Side-chain preferences of a minibinder against alpha-N-arabinofuranosidase 2

A phenylalanine sits among aromatic and aliphatic neighbours in the loops that form this site on alpha-N-arabinofuranosidase 2 from Enterobacteriaceae. Every structure and binding outcome here was computed, and none was measured.

Target sequence: MQTWPNPFIEQRADPYILHHEGQYYFIASVPEYDRLEIRRADSLEGLRSADEVVVWRKPDTGPMSQLIWAPELHWIDGKWYIYFAATHTQALDKLGMFQHRMFALECSDSDPLTGTWVEKGQIQTRSIPLRWMRPPLFTRENAGICGRKKPRISPVTRTCTCAKWKTRGR

Starting 64-residue minibinder: SPYFLFELLANPHIEEATRVQLIRVLRERAGYSPEEVRRIAREDFGMSEEELDRLFRAYEESRQ

Structure prediction before any mutation:
């Protein structure tokens, strides 16, 4: 009998997996909420033991300085993109809600683990999907790759459903 | 379900002031009693009594 630890990748939430050109890429919320990391492996199982590579760290101040979470990794029109949520403050608003906005990073290099990631600013939208305003969830559930829910596995890049992507990647 | 609020409450990387605000939301919006918040946080999310005492003290002070 084979059992999977829960979570599959310890202390990671909101996992996102991209299958691209024979490689599996993994990105998720980290419990420190202070950075973005990517893992890569030849197989889904290989992601468990793959080294994480920090590709971006939050600045100390500004609109992307707090609570980095819910990242997604995409390949769009020959470039890499990370979409993620961040806020200028951990404080809740009058309605008891976090104050997150959506941001993007772009990497024009072929290898997203070693390439240069450039901040592209806030994604322009009239509304932000609740999944990006919700805090990440960590859980000890059976089966799956990470956290409370199984990661979405995407063999192709997908666009954000909540807003028009500001940069088309050309 | 306020499960994600408890997960953040128990996360030591969240600023203390925000953790106190989370107690306020749980108590005053979600309707949990102080005893329920402490029990769930301790039993399901592994918070220590010391952490809970500190945060609840700050919460009570913030209400004045």
């Amino acid at each position: 009998m084979q059992t999977w630890p829960n979570p599959f990748i310890e202390q990671r939430a909101d996992p996102y997996i991209l299958h691209h050109e024979g490689q599996y890429y993994f990105i998720a919320s980290v419990p420190e909420y202070d950075r973005l990391e990517i893992r890569r492996a030849d197989s889904l199982e290989g992601l468990r033991s793959a080294d994480e590579v920090v590709v971006w760290r939050k600045p100390d101040t500004g609109p992307m300085s707090q609570l980095i979470w819910a990242p997604e990794l995409h390949w769009i029109d020959g470039k890499w993109y990370i979409y993620f949520a961040a806020t200028h403050t951990q404080a809740l608003d009058k309605l008891g809600m976090f104050q997150h906005r959506m941001f993007a990073l772009e990497c024009s290099d072929s290898d997203p683990l070693t390439g240069t990631w450039v901040e592209k600013g806030q994604i322009q939208t009239r509304s932000i999907p609740l999944r990006w305003m919700r805090p990440p969830l960590f859980t000890r559930e059976n089966a799956g790759i990470c956290g409370r829910k199984k990661p979405r596995i995407s063999p192709v890049t997908r666009t954000c459903t909540c807003a028009k992507w500001k940069t088309r990647g050309r | 379900s306020p499960y994600f609020l408890f997960e953040l409450l128990a996360n030591p990387h969240i600023e203390e002031a925000t953790r106190v605000q989370l107690i306020r939301v749980l108590r005053e919006r979600a309707g949990y009693s102080p005893e329920e918040v402490r029990r769930i946080a301790r039993e399901d999310f592994g918070m220590s009594e010391e952490e809970l005492d500190r945060l609840f003290r700050a919460y009570e002070e913030s209400r004045q």

The binder met the site with its first two helices and the loop between them. Its Leu8 and Thr18 lay against that phenylalanine, the target's Phe98, while its Asn11, Thr18, Gln21 and Arg29 hydrogen-bonded to target backbone.

The first candidate paired Ile14Leu in the loop with Gln21Val in helix 2, and its predicted binding outcome against the starting design was a large loss. Leu14 kept the target's Tyr33 and reached Leu67. Val21 still touched target Leu92 but could not make glutamine's hydrogen bond to its backbone. The pose shifted, and neither mutation could be blamed alone.

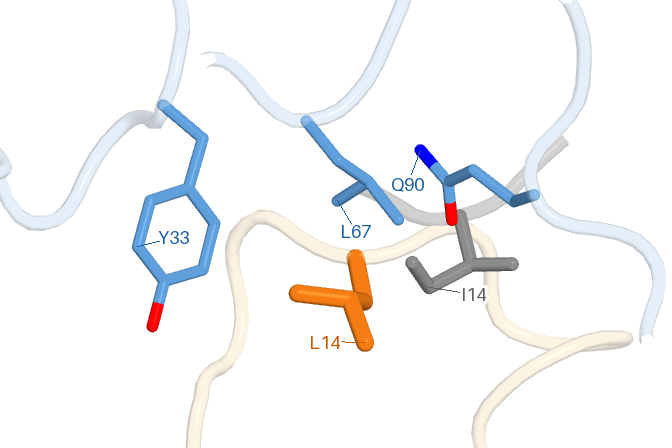
Ile14Leu is shown with the old side chain gray, the new one orange, and target Tyr33, Leu67 and Gln90 blue. Only one of the repeated predictions is pictured each time, with dashes for its possible hydrogen bonds; a bond that most other predictions lack is treated as absent in the text.

Pro2Ala in helix 1 with Glu15Gln in the loop yielded a binder predicted to grip more firmly than the starting design. Position 2 had no steady contact, and Gln15 held target Gln90 through its own backbone, as glutamate had. The gain may have come from a shift in pose that brought binder Phe4 and Leu8 onto target Trp69, and binder Leu22 onto Phe98. Both mutations were carried forward.

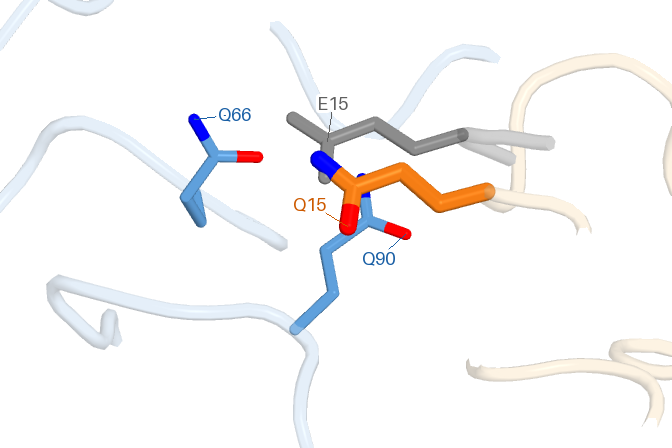
Glu15Gln is shown beside target Gln66 and Gln90.

Gln21Met left the modelled hold much looser than in the best design so far. No reliable pose emerged. Methionine is about as long as glutamine but lacks its amide, so, like valine, it suggested that the hydrogen bond to the backbone of target Leu92 mattered.

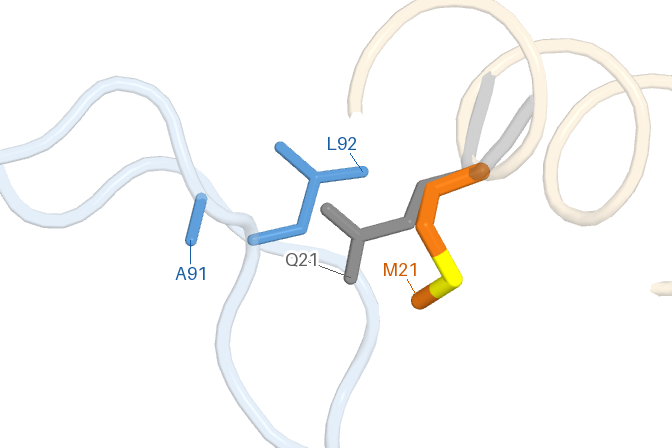
Gln21Met is laid onto the earlier pose beside target Ala91 and Leu92.

With Glu7Ile in helix 1 and Arg29Phe in helix 2, the predicted hold was far looser than that of the best design so far. Neither residue at position 7 had a steady contact. Arg29 had lain against target Leu95 and hydrogen-bonded to its backbone, whereas phenylalanine, with no side-chain donor, only grazed Leu95 and Gly96 in a shifted pose. That made Arg29Phe the likelier cause.

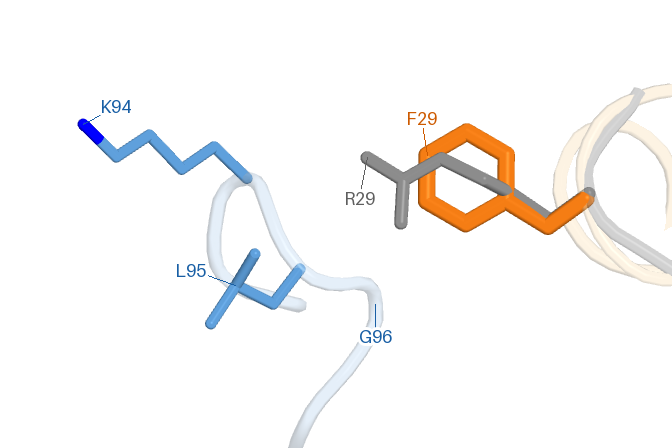
Arg29Phe is shown near target Lys94, Leu95 and Gly96, with the old binder laid onto the new pose.

Thr18Tyr with Val25His, both in helix 2, likely lost heavily on predicted binding. The complex could not be placed with confidence. Thr18 had hydrogen-bonded to the backbone of target Gln90 and touched Phe98, and Val25 had rested on target Gly96. Either ring may have been too bulky for such close quarters.

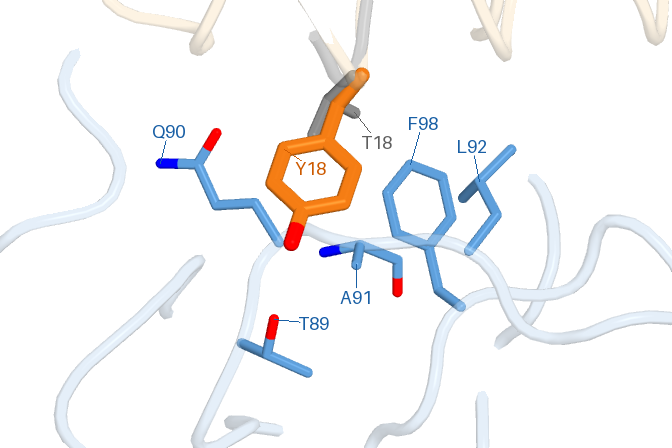
Thr18Tyr is laid onto the earlier pose among target Gln90, Ala91, Leu92 and Phe98.

With Ser1Tyr introduced at the binder's N-terminus, computed affinity fell. The pose moved, but neither serine nor tyrosine touched the target steadily, so the contacts offered no explanation.

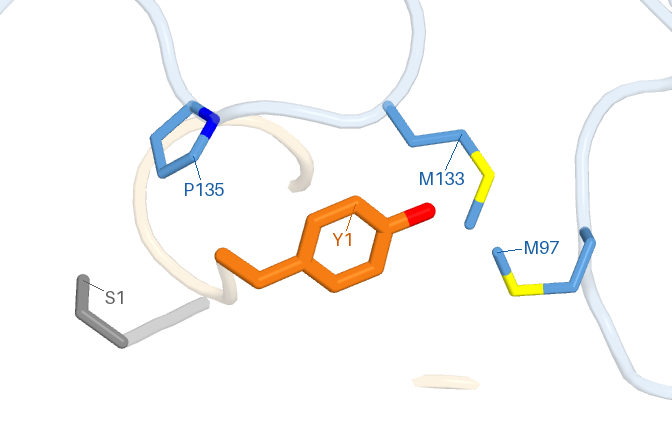
Ser1Tyr is shown with target Met97, Met133 and Pro135, with the old binder laid onto the new pose.

The predicted outcome for Leu22Thr in helix 2 was a large loss against the best design so far. Leucine had rested on target Phe98. Threonine only brushed target Leu92, and the binder took a different pose. A shorter, more polar side chain probably could not maintain the hydrophobic contact with the ring.

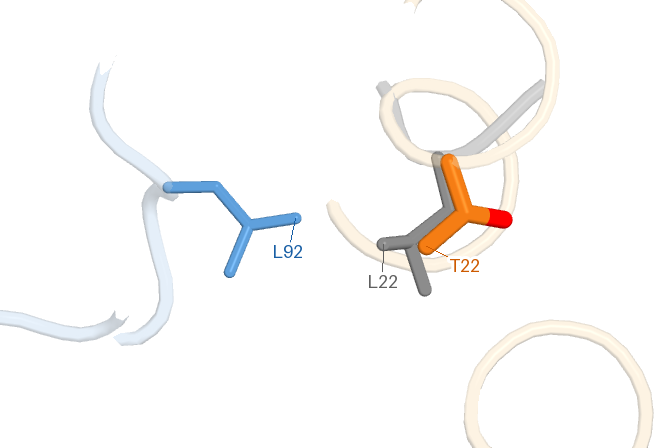
Leu22Thr is shown near target Leu92, with the old binder laid onto the new pose.

Phe4Ala in helix 1 with Ile14Tyr in the loop gave a binder expected to grip much less firmly. No dependable pose was found. Alanine removed the ring that had met target Trp69, while tyrosine added bulk where isoleucine had fitted against target Tyr33. Either could have been responsible.

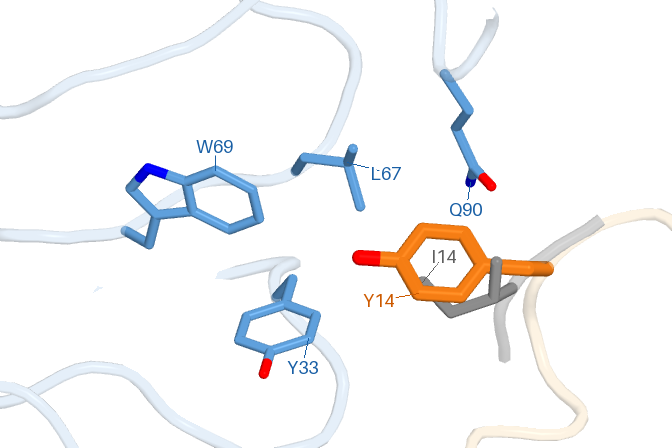
Ile14Tyr is laid onto the earlier pose among target Tyr33, Leu67, Trp69 and Gln90.

Tyr3Arg and Glu7Arg, both in helix 1, left the modelled hold tighter than in the best design so far. Neither old residue had a steady contact, nor did Arg3, and Arg7 sat near the target's Arg134, a like charge that would ordinarily repel it. The contacts did not explain the gain. Both arginines were carried forward.

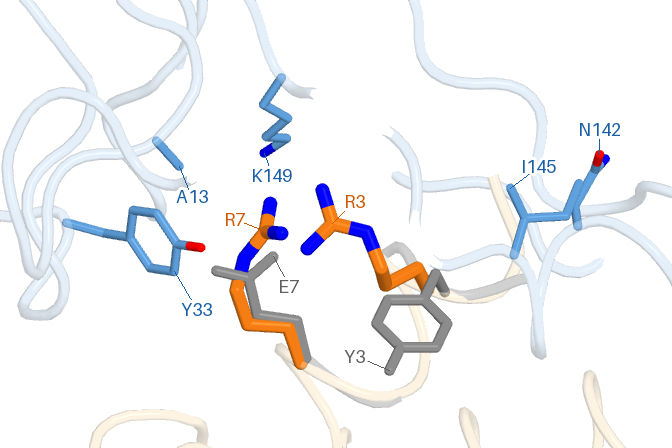
Tyr3Arg and Glu7Arg are shown with target Tyr33, Asn142, Ile145 and Lys149, with the old binder laid onto the new pose.

Judged against that design, the candidate with Ala2Trp and Arg3Gln had a far looser predicted hold. Ala2 had by then settled against target Phe138, but tryptophan made no steady contact and the pose shifted. Position 3 stayed out of contact. Excess bulk at position 2 or the lost charge at position 3 may have contributed.

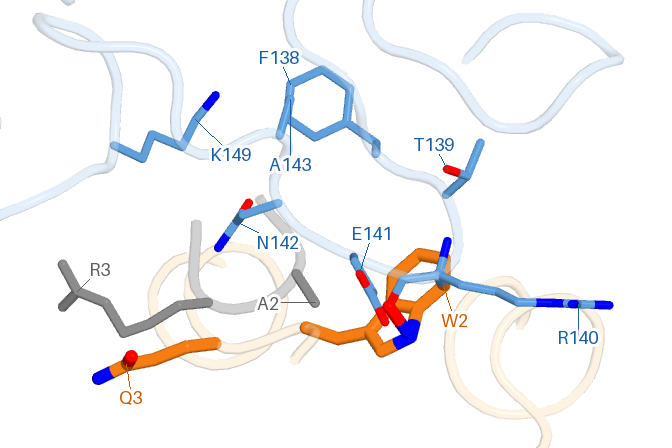
Ala2Trp and Arg3Gln are shown near target Phe138, Arg140, Glu141 and Lys149.

Leu5Tyr in helix 1 likely won on predicted binding against the best design so far. Leucine had touched only target Phe138. Tyrosine kept that contact, added Phe98 and hydrogen-bonded to the backbone of target Gly96, while binder Arg29 gained contact with Leu95. A ring tipped with a hydroxyl seemed to suit this hydrophobic patch edged by backbone, and it was carried forward.

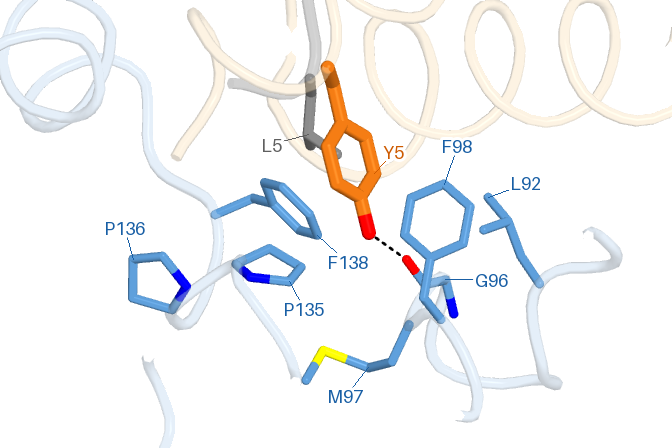
Leu5Tyr is shown among target Gly96, Met97, Phe98 and Phe138.

With Arg3Tyr and Leu8Met introduced in helix 1, computed affinity fell sharply. Met8 kept leucine's partners, target Tyr33, Trp69 and Phe98. The pose shifted, with Tyr3 meeting target Trp4 and Pro5, and binder Asp44 also reaching Trp4. The extra contacts brought no net benefit, and whether the lost arginine or the more flexible methionine was at fault remained open.

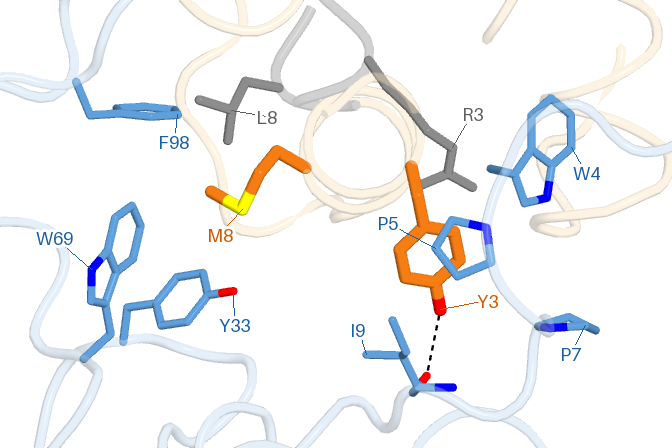
Leu8Met and Arg3Tyr are shown with target Trp4, Pro5, Tyr33, Trp69 and Phe98.

For Phe4Asp, the predicted outcome against the best design so far was a loss. Phenylalanine had lain against target Trp69 and Phe98. In a shifted pose, aspartate instead formed a salt bridge with target Arg134 and touched Pro135. The ion pair apparently did not repay the lost aromatic contacts.

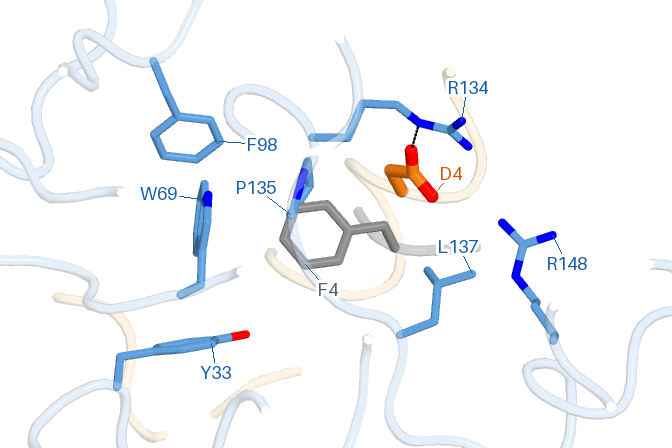
Phe4Asp is shown among target Trp69, Phe98, Arg134 and Pro135.

Gln15Glu in the loop with Ala30Glu in helix 2 yielded a binder predicted to grip less firmly. Glu15 kept the contacts with target Gln90, but Glu30 lost alanine's faint touch on target Phe138, and binder Arg29 slipped off Leu95 as the pose moved. Added negative charge may have been unfavorable, though neither glutamate was tested alone.

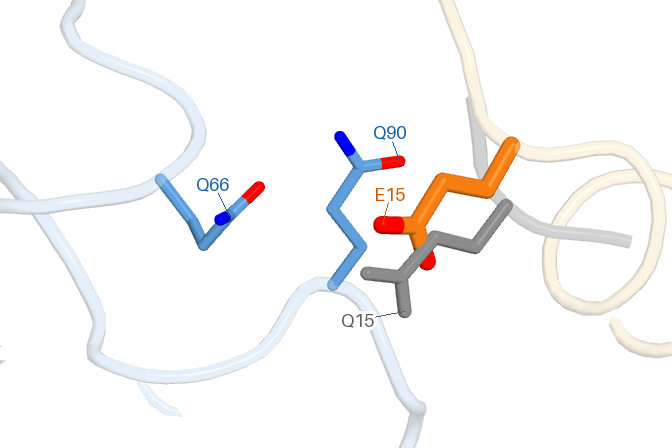
Gln15Glu is shown beside target Gln66 and Gln90.

Ser1Gln with Phe4Tyr left the modelled hold far looser than in the best design so far. Gln1 lost serine's light contact with target Pro136 and Phe138. Tyr4 left target Trp69 and Phe98 for Arg134 and Pro135, and binder Asn11 gained a hydrogen bond to target Tyr33 in the shifted pose. As with aspartate, a polar group may have fitted poorly among the rings, although Gln1 could have shared the blame.

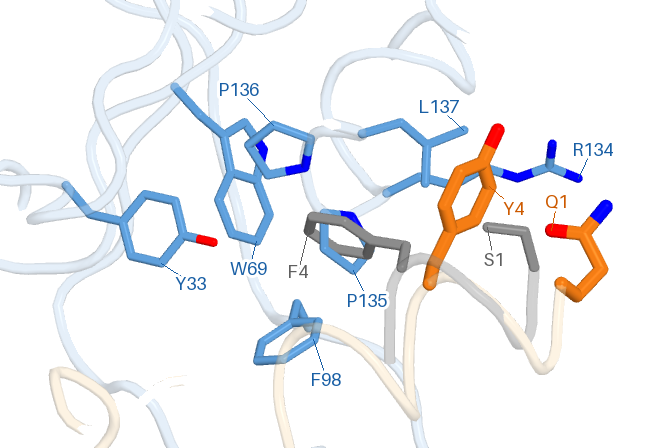
Phe4Tyr and Ser1Gln are shown with target Trp69, Phe98, Arg134, Pro135 and Pro136.

The Tyr5Met candidate's predicted hold was looser than that of the best design so far. The pose shifted, and methionine kept neither the hydrogen bond to target Gly96 nor the contacts with Phe98 and Phe138. Together with the leucine result, this suggested that hydrophobicity alone did not replace tyrosine's ring and hydroxyl.

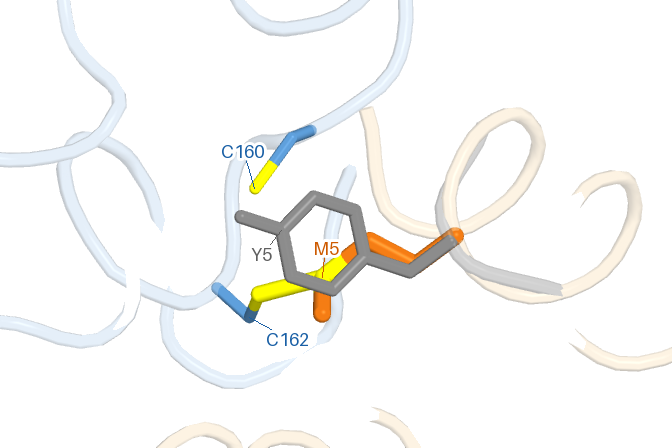
Tyr5Met is shown with target Cys160 and Cys162, with the old binder laid onto the new pose.

Ile14Val in the loop with Glu36Gln in helix 3 likely lost by a wide margin on predicted binding. Isoleucine had rested on target Tyr33, whereas valine only skimmed Tyr33, Leu67 and Gln90 in a shifted pose. Position 36 had no steady contact either way, so the shorter side chain at position 14 was the likelier cause.

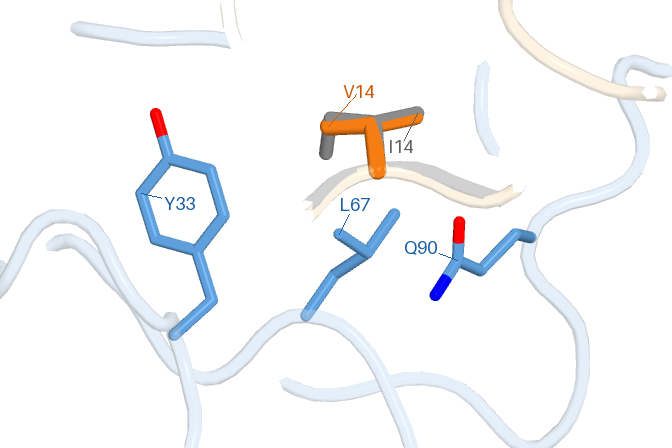
Ile14Val is shown near target Tyr33, Leu67 and Gln90, with the old binder laid onto the new pose.

The best design overall carried Pro2Ala, Tyr3Arg, Leu5Tyr, Glu7Arg and Glu15Gln. It was predicted to bind far better than the start, with a confidently modelled interface.

Final sequence: SARFYFRLLANPHIQEATRVQLIRVLRERAGYSPEEVRRIAREDFGMSEEELDRLFRAYEESRQ

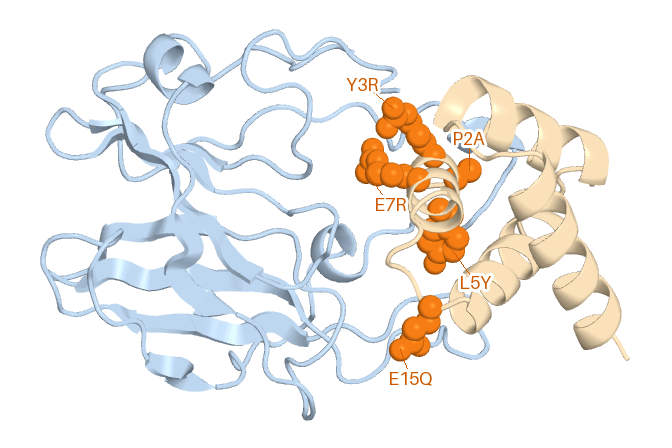
The final complex is shown with the target pale blue, the binder pale orange, and side chains that differ from the start as orange spheres.

The predictions favored a hydrophobic centre on the target's Tyr33, Trp69, Phe98 and Phe138, supplied by binder Phe4, Tyr5, Leu8, Ile14, Leu22 and Val25. Around it they favored hydrogen bonds to target backbone, from binder Tyr5 to Gly96, Asn11 to Pro31, Thr18 to Gln90, Gln21 to Leu92 and Arg29 to Leu95. Single mutations gave the clearest support for a nonpolar ring at position 4, tyrosine at 5, an amide at 21 and leucine at 22.

The predictions disfavored polar replacements at positions 4 and 22, and nonpolar ones that removed the hydrogen bonds at 5 and 21. On the weaker evidence of paired mutations, they also favored keeping Arg3, Leu8, Ile14 and Arg29, and avoiding bulky rings at 2, 18 and 25 and glutamate at 15 and 30.